Interface mutations in a minibinder against a DUF1659 domain-containing protein

The surface covered by the binder comprised one face of a largely hydrophobic helix, a neighboring arginine-bearing strand and the adjoining loops. It belonged to a DUF1659 domain-containing protein from Desulfitobacteriaceae, which the 71-residue minibinder met with its second and third helices. All structures and binding outcomes described here were computed rather than measured.

Target sequence: MAVTEITLDSILSTKYQTGTTPAGGPVTRKRSLNYVKPTATSQDIYDVAAALSSLSQYPLLNVLLSKNWELIDE

Starting binder sequence: MPFMKRFLKKLAKKKGKKLSDDQMEEFVETVEKVLELGLKISGGSKKAFDAIMKLLEEAIAFFIDIMGLHQ

The predicted pose of the binder on its target:
Amino acid sequence: MAVTEITLDSILSTKYQTGTTPAGGPVTRKRSLNYVKPTATSQDIYDVAAALSSLSQYPLLNVLLSKNWELIDE
Amino acid sequence: MPFMKRFLKKLAKKKGKKLSDDQMEEFVETVEKVLELGLKISGGSKKAFDAIMKLLEEAIAFFIDIMGLHQ
């Protein structure tokens, strides 16, 4: 009896500062791209985030990559 | 990419705005880069293409709205 992993598609998320709260903190917006191949390189993923950020003209705060696995008992 | 220029013109018309030729060329190059790289990291499926186009529409529409406000 062994637990195995099934590698799932990853999610690229970017956060941008779109404004400022009355308290002075950032107002942010998040955009996500699903269906990222688990074999995609961090360089290519970041290049997508940077190019997408250039279209919005907002300061890019974060580039986040979420990796996912399904665990199954075989 | 000719469909990308048509796509951008349609978005600008929908917002009631007009893009200069220089603005159009800069957007086309960046949008094509985002599409090319996005499809590379996602394997080029239809679902990935649709997701990338949705993100591009949102980013471009917002930029077009900002440009119109300075009138």

Each variant was made from, and compared with, the best design up to that point, called the template.

The first variant combined I41→D, S42→M and G43→Y. Binder I41 had packed against target V36, A40, D44, I45 and V48 and shared a backbone hydrogen bond with K37, while binder S42 and G43 only grazed the target. The complex was predicted to be far weaker than the template's. No reliable pose emerged. Placing a charge in a mostly nonpolar pocket was a plausible cause, although the mutations were not separated.

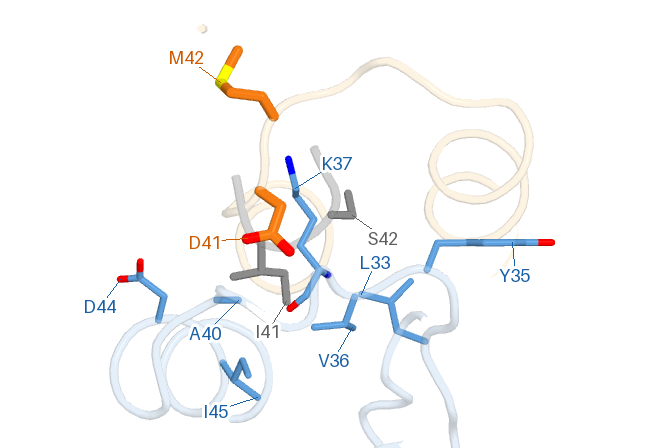
I41→D and S42→M laid onto the template's pose, with old side chains gray, new ones orange and target residues, including Y35, V36 and I45, blue. Here and below, any dashes link polar atoms that lie close in one sampled model; the text follows the consensus of the predictions, so the two can differ.

I60→A shortened a third-helix side chain that had no steady target contact. Compared with the template, it produced about equivalent predicted binding. A60 also stayed clear of the target, although binder F27 gained contact with target L55. The template was kept.

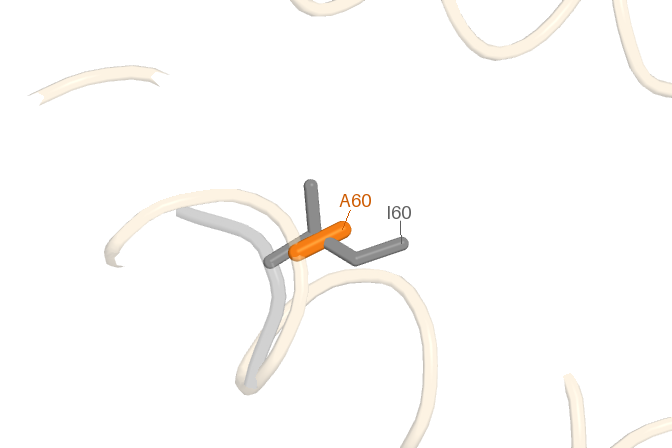
I60→A, with no target residue close enough to draw.

T30→K replaced a second-helix threonine resting against target L55. Bearing this mutation, the binder was predicted to bind more strongly, and it became the template. K30 kept that contact and hydrogen-bonded to the backbone of target S54, probably thanks to its longer reach. Elsewhere, binder E58 gained a salt bridge with target R31.

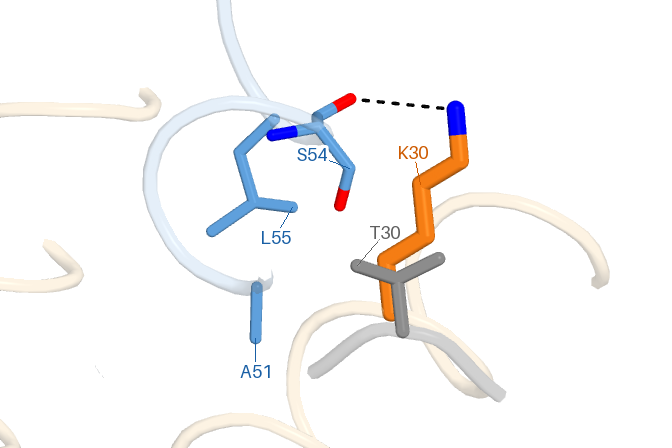
T30→K beside target A51, S54 and L55.

I41→V and K47→R altered the pocket-filling isoleucine and a lysine lying against target Y35. The modelled complex was about as tight as the template's, and neither mutation was retained. Both new residues kept their predecessors' contacts, suggesting that the pocket accepted a slightly smaller branched hydrophobe.

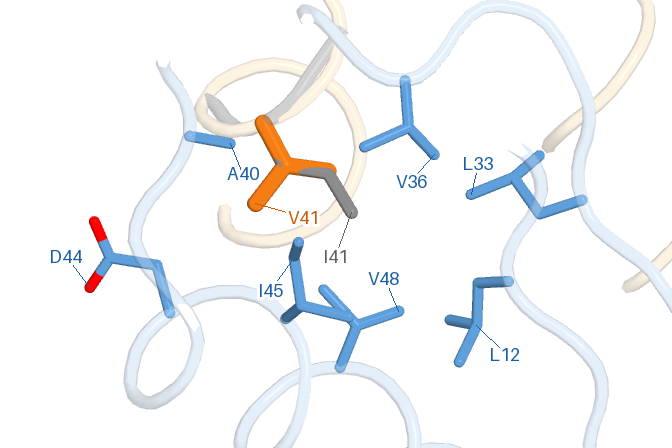
I41→V among target V36, A40, D44, I45 and V48.

K30→R, V31→E and K47→R changed residues contacting target S54 and L55, L55 alone, and Y35, respectively. Together they produced roughly equivalent computed binding and were not carried forward. R30 preserved the backbone hydrogen bond and R47 the tyrosine contact, consistent with arginine standing in for lysine. E31 barely reached target L55, while binder L55 gained contact with target S32.

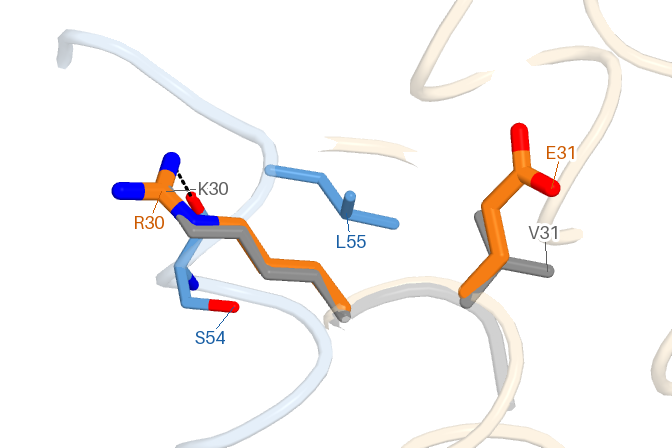
K30→R and V31→E beside target S54 and L55.

A51→G, E58→R and I60→Y were combined in the third helix. Binder A51 had packed against target Y35, E58 had paired with target R31, and I60 had brushed target L55. With these mutations, the binder was expected to bind less strongly. G51 lost the tyrosine contact, R58 lost the salt bridge, and Y60 found no steady partner. Lost packing, charge repulsion or glycine's poor helix propensity could each have contributed.

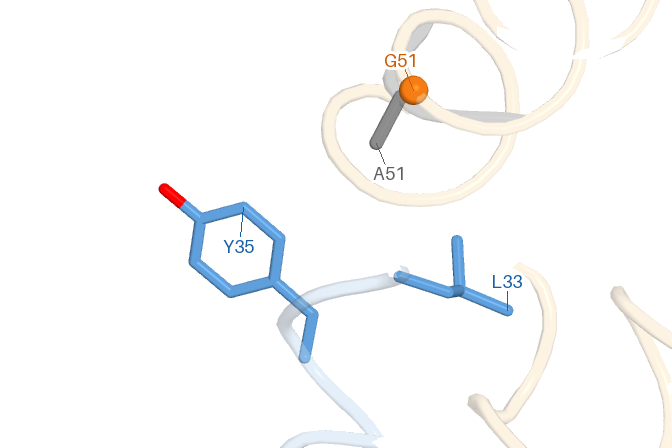
Binder A51→G near target L33 and Y35.

K30→H replaced the lysine that touched target L55 and bonded to the backbone of S54. The complex was predicted to be less tight than the template's. H30 retained the packing but not the hydrogen bond, presumably because histidine, like threonine, lacked the reach of lysine or arginine.

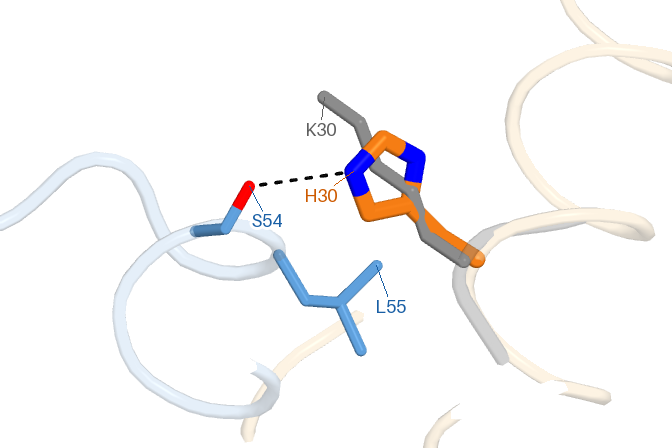
K30→H beside target S54 and L55.

A48→L, F62→W and I66→M came together. Binder F62 had rested on target Y58, whereas A48 only grazed target Y35, and I66 target Q57 and Y58. The combination produced looser predicted binding. L48 reached target L33, Y35 and V36, W62 spread across target S56 to Y58, and M66 made no steady contact. However, binder A51 lost target Y35 and binder L55 lost target L52, suggesting that added bulk disturbed existing packing.

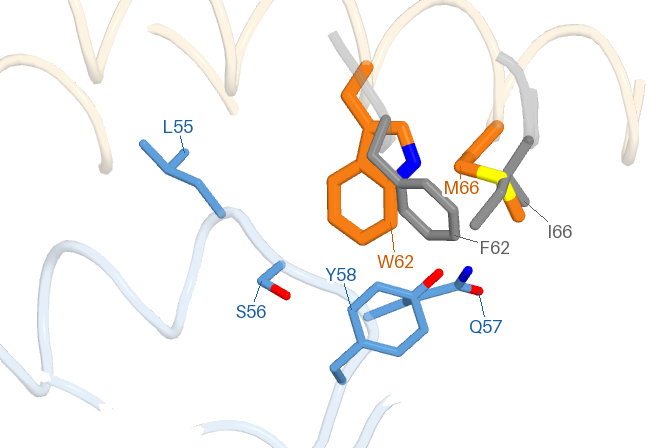
F62→W and I66→M near target S56, Q57 and Y58.

F27→L exchanged a second-helix aromatic residue that scarcely touched target L55. Bearing leucine, the binder was predicted to bind more strongly and became the template. L27 remained just as peripheral. Binder A59 gained contact with target L55, while binder V31 and F63 lost their packing on target L55 and Q57, respectively. These shifts did not clearly explain the gain.

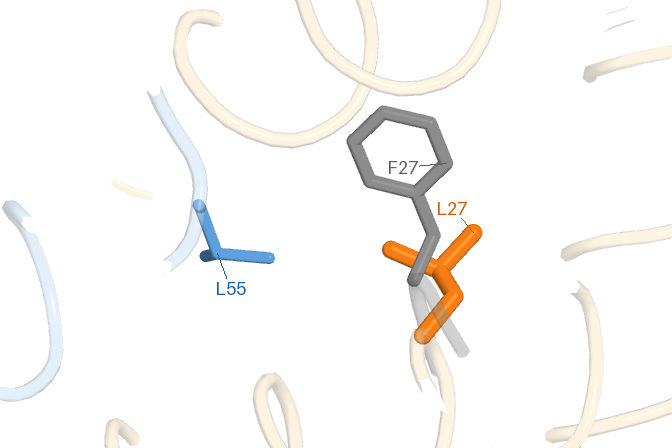
F27→L near target L55.

I41→W enlarged the residue seated among target V36, A40, D44, I45 and V48. The computed complex was far weaker than the template's. The binder could not be placed with confidence, most likely because the indole ring was too large for a pocket that accommodated isoleucine or valine.

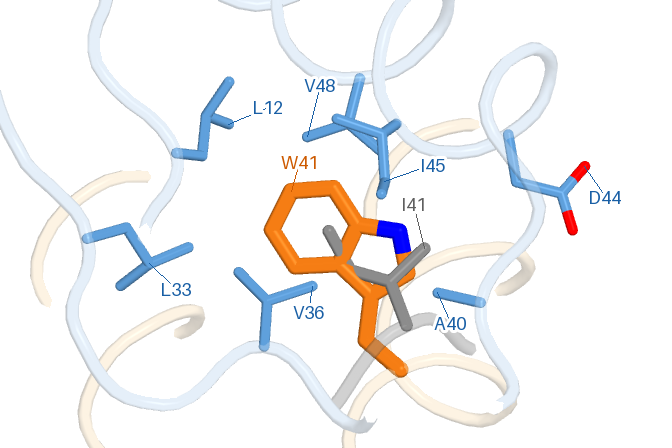
I41→W with target L12, L33, V36, I45 and V48.

S42→T and F62→D changed a serine that skimmed target Y35 and K37 and a phenylalanine now lying across target S56, Q57 and Y58. The pair produced tighter predicted binding and entered the template. T42 packed against target Y35, and D62 formed salt bridges with target R29 and R31, although binder K30 lost its hydrogen bond. Charge complementarity and threonine's extra methyl group may both have helped, but neither was tested alone.

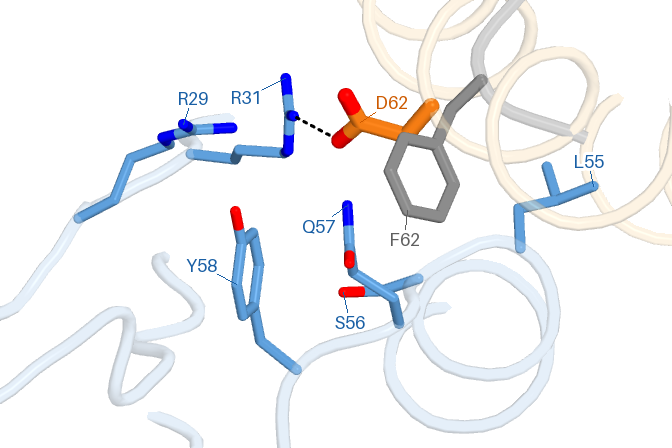
F62→D near target R29, R31 and Y58.

K9→E reversed a charge in the first helix, at a position without steady target contact. With it, the binder's predicted affinity was essentially unchanged, and the template stood. E9 likewise lay outside the interface. Binder K30 regained its bond to target S54 without evident benefit.

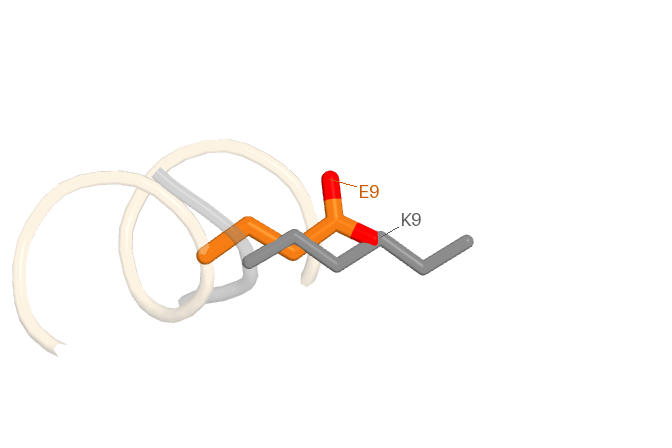
K9→E, with no target residue within drawing range.

A48→H replaced an alanine at the edge of target Y35. The modelled complex held about as tightly as the template's, so alanine was retained. H48 packed against the tyrosine, but binder D62 lost its salt bridge with target R29, possibly offsetting the new contact.

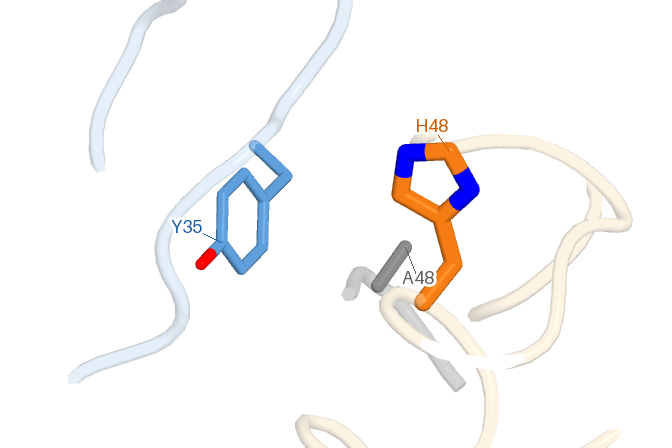
A48→H beside target Y35.

K30→R was then made alone, replacing a lysine packed against target S54 and L55. It produced about equivalent computed binding and was not adopted. R30 kept both contacts and hydrogen-bonded to the backbone of target S54, again suggesting that either long, basic side chain suited this position.

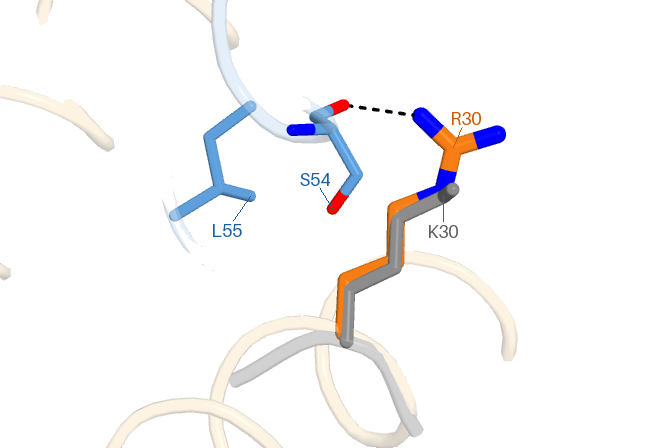
K30→R beside target S54 and L55.

I60→A was repeated on the current template, where I60 still lacked a steady target contact. This time the binder was predicted to bind more strongly, and the mutation was carried forward. A60 made no steady contact either. Binder K30 recovered its bond to the backbone of target S54, but that had also happened in neutral variants, so the contacts left the gain unexplained.

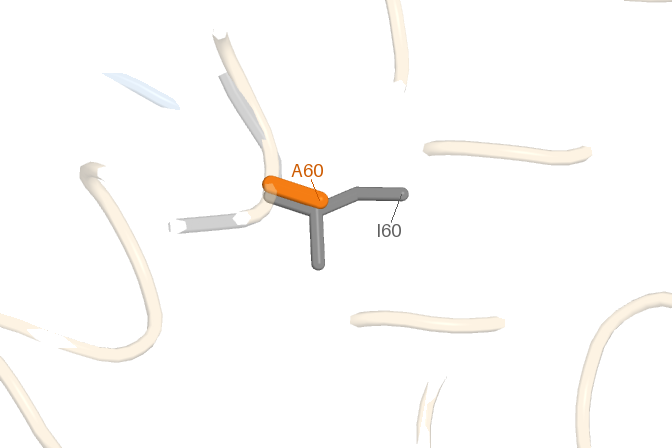
I60→A, with no target residue near enough to show.

K40→H, L56→I and A60→S were introduced together. Binder K40 had formed a salt bridge with target D44, L56 had grazed target L55, and A60 had no steady partner. The complex was predicted to be tighter, and this variant became the template. H40 packed against and hydrogen-bonded to target D44, while I56 and S60 only brushed target L55. Binder K30 added a hydrogen bond to target S54, and binder V34 and A59 gained contact with target L55 and S56, respectively. The helices may have seated better, though no single mutation could be credited.

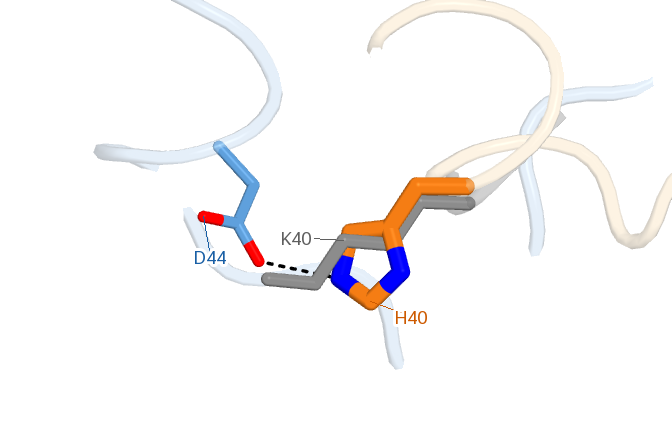
K40→H beside target D44.

K33→F replaced a second-helix lysine that barely reached target A51. Relative to the template, it produced about equivalent predicted binding and was not kept. F33 packed against that alanine, but the contact was perhaps too peripheral to matter.

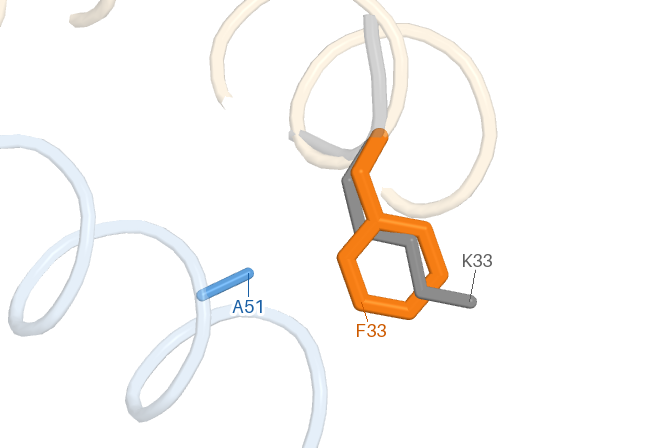
K33→F beside target A51.

The best design overall carried F27→L, T30→K, K40→H, S42→T, L56→I, I60→S and F62→D. Its interface was modelled with confidence, and it was predicted to bind far more tightly than the starting design.

Final binder sequence: MPFMKRFLKKLAKKKGKKLSDDQMEELVEKVEKVLELGLHITGGSKKAFDAIMKLIEEASADFIDIMGLHQ

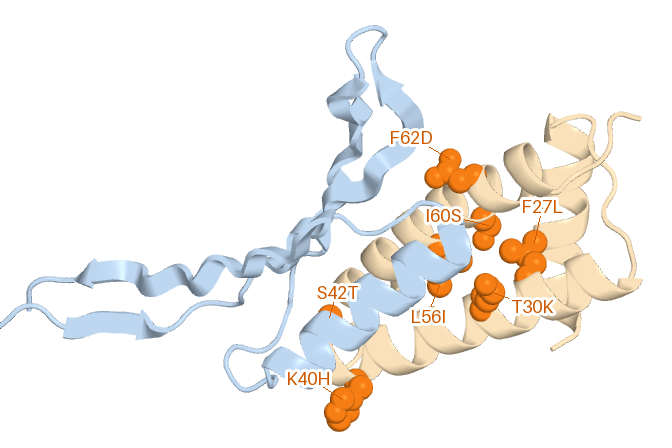
The final complex, with the target pale blue, the binder pale orange and side chains differing from the start as orange spheres.

Overall, the predictions favored a medium-sized, branched hydrophobe at binder position 41, in the pocket around target V36, I45 and V48. Nonpolar binder residues V34, I52, L55 and A59 covered the adjoining helix and strand, and compact residues at binder positions 42, 48 and 51 lay against target Y35. Around this core, the favored designs had lysine or arginine at position 30 to reach target S54, a hydrogen-bond donor at 40 facing target D44, and acidic residues at 58 and 62 opposite target R31 and R29. The predictions argued against tryptophan at 41 and histidine at 30. Less directly, since these came in combinations, they also disfavored aspartate at 41, glycine at 51, arginine at 58 and added bulk at 48 and 62 together.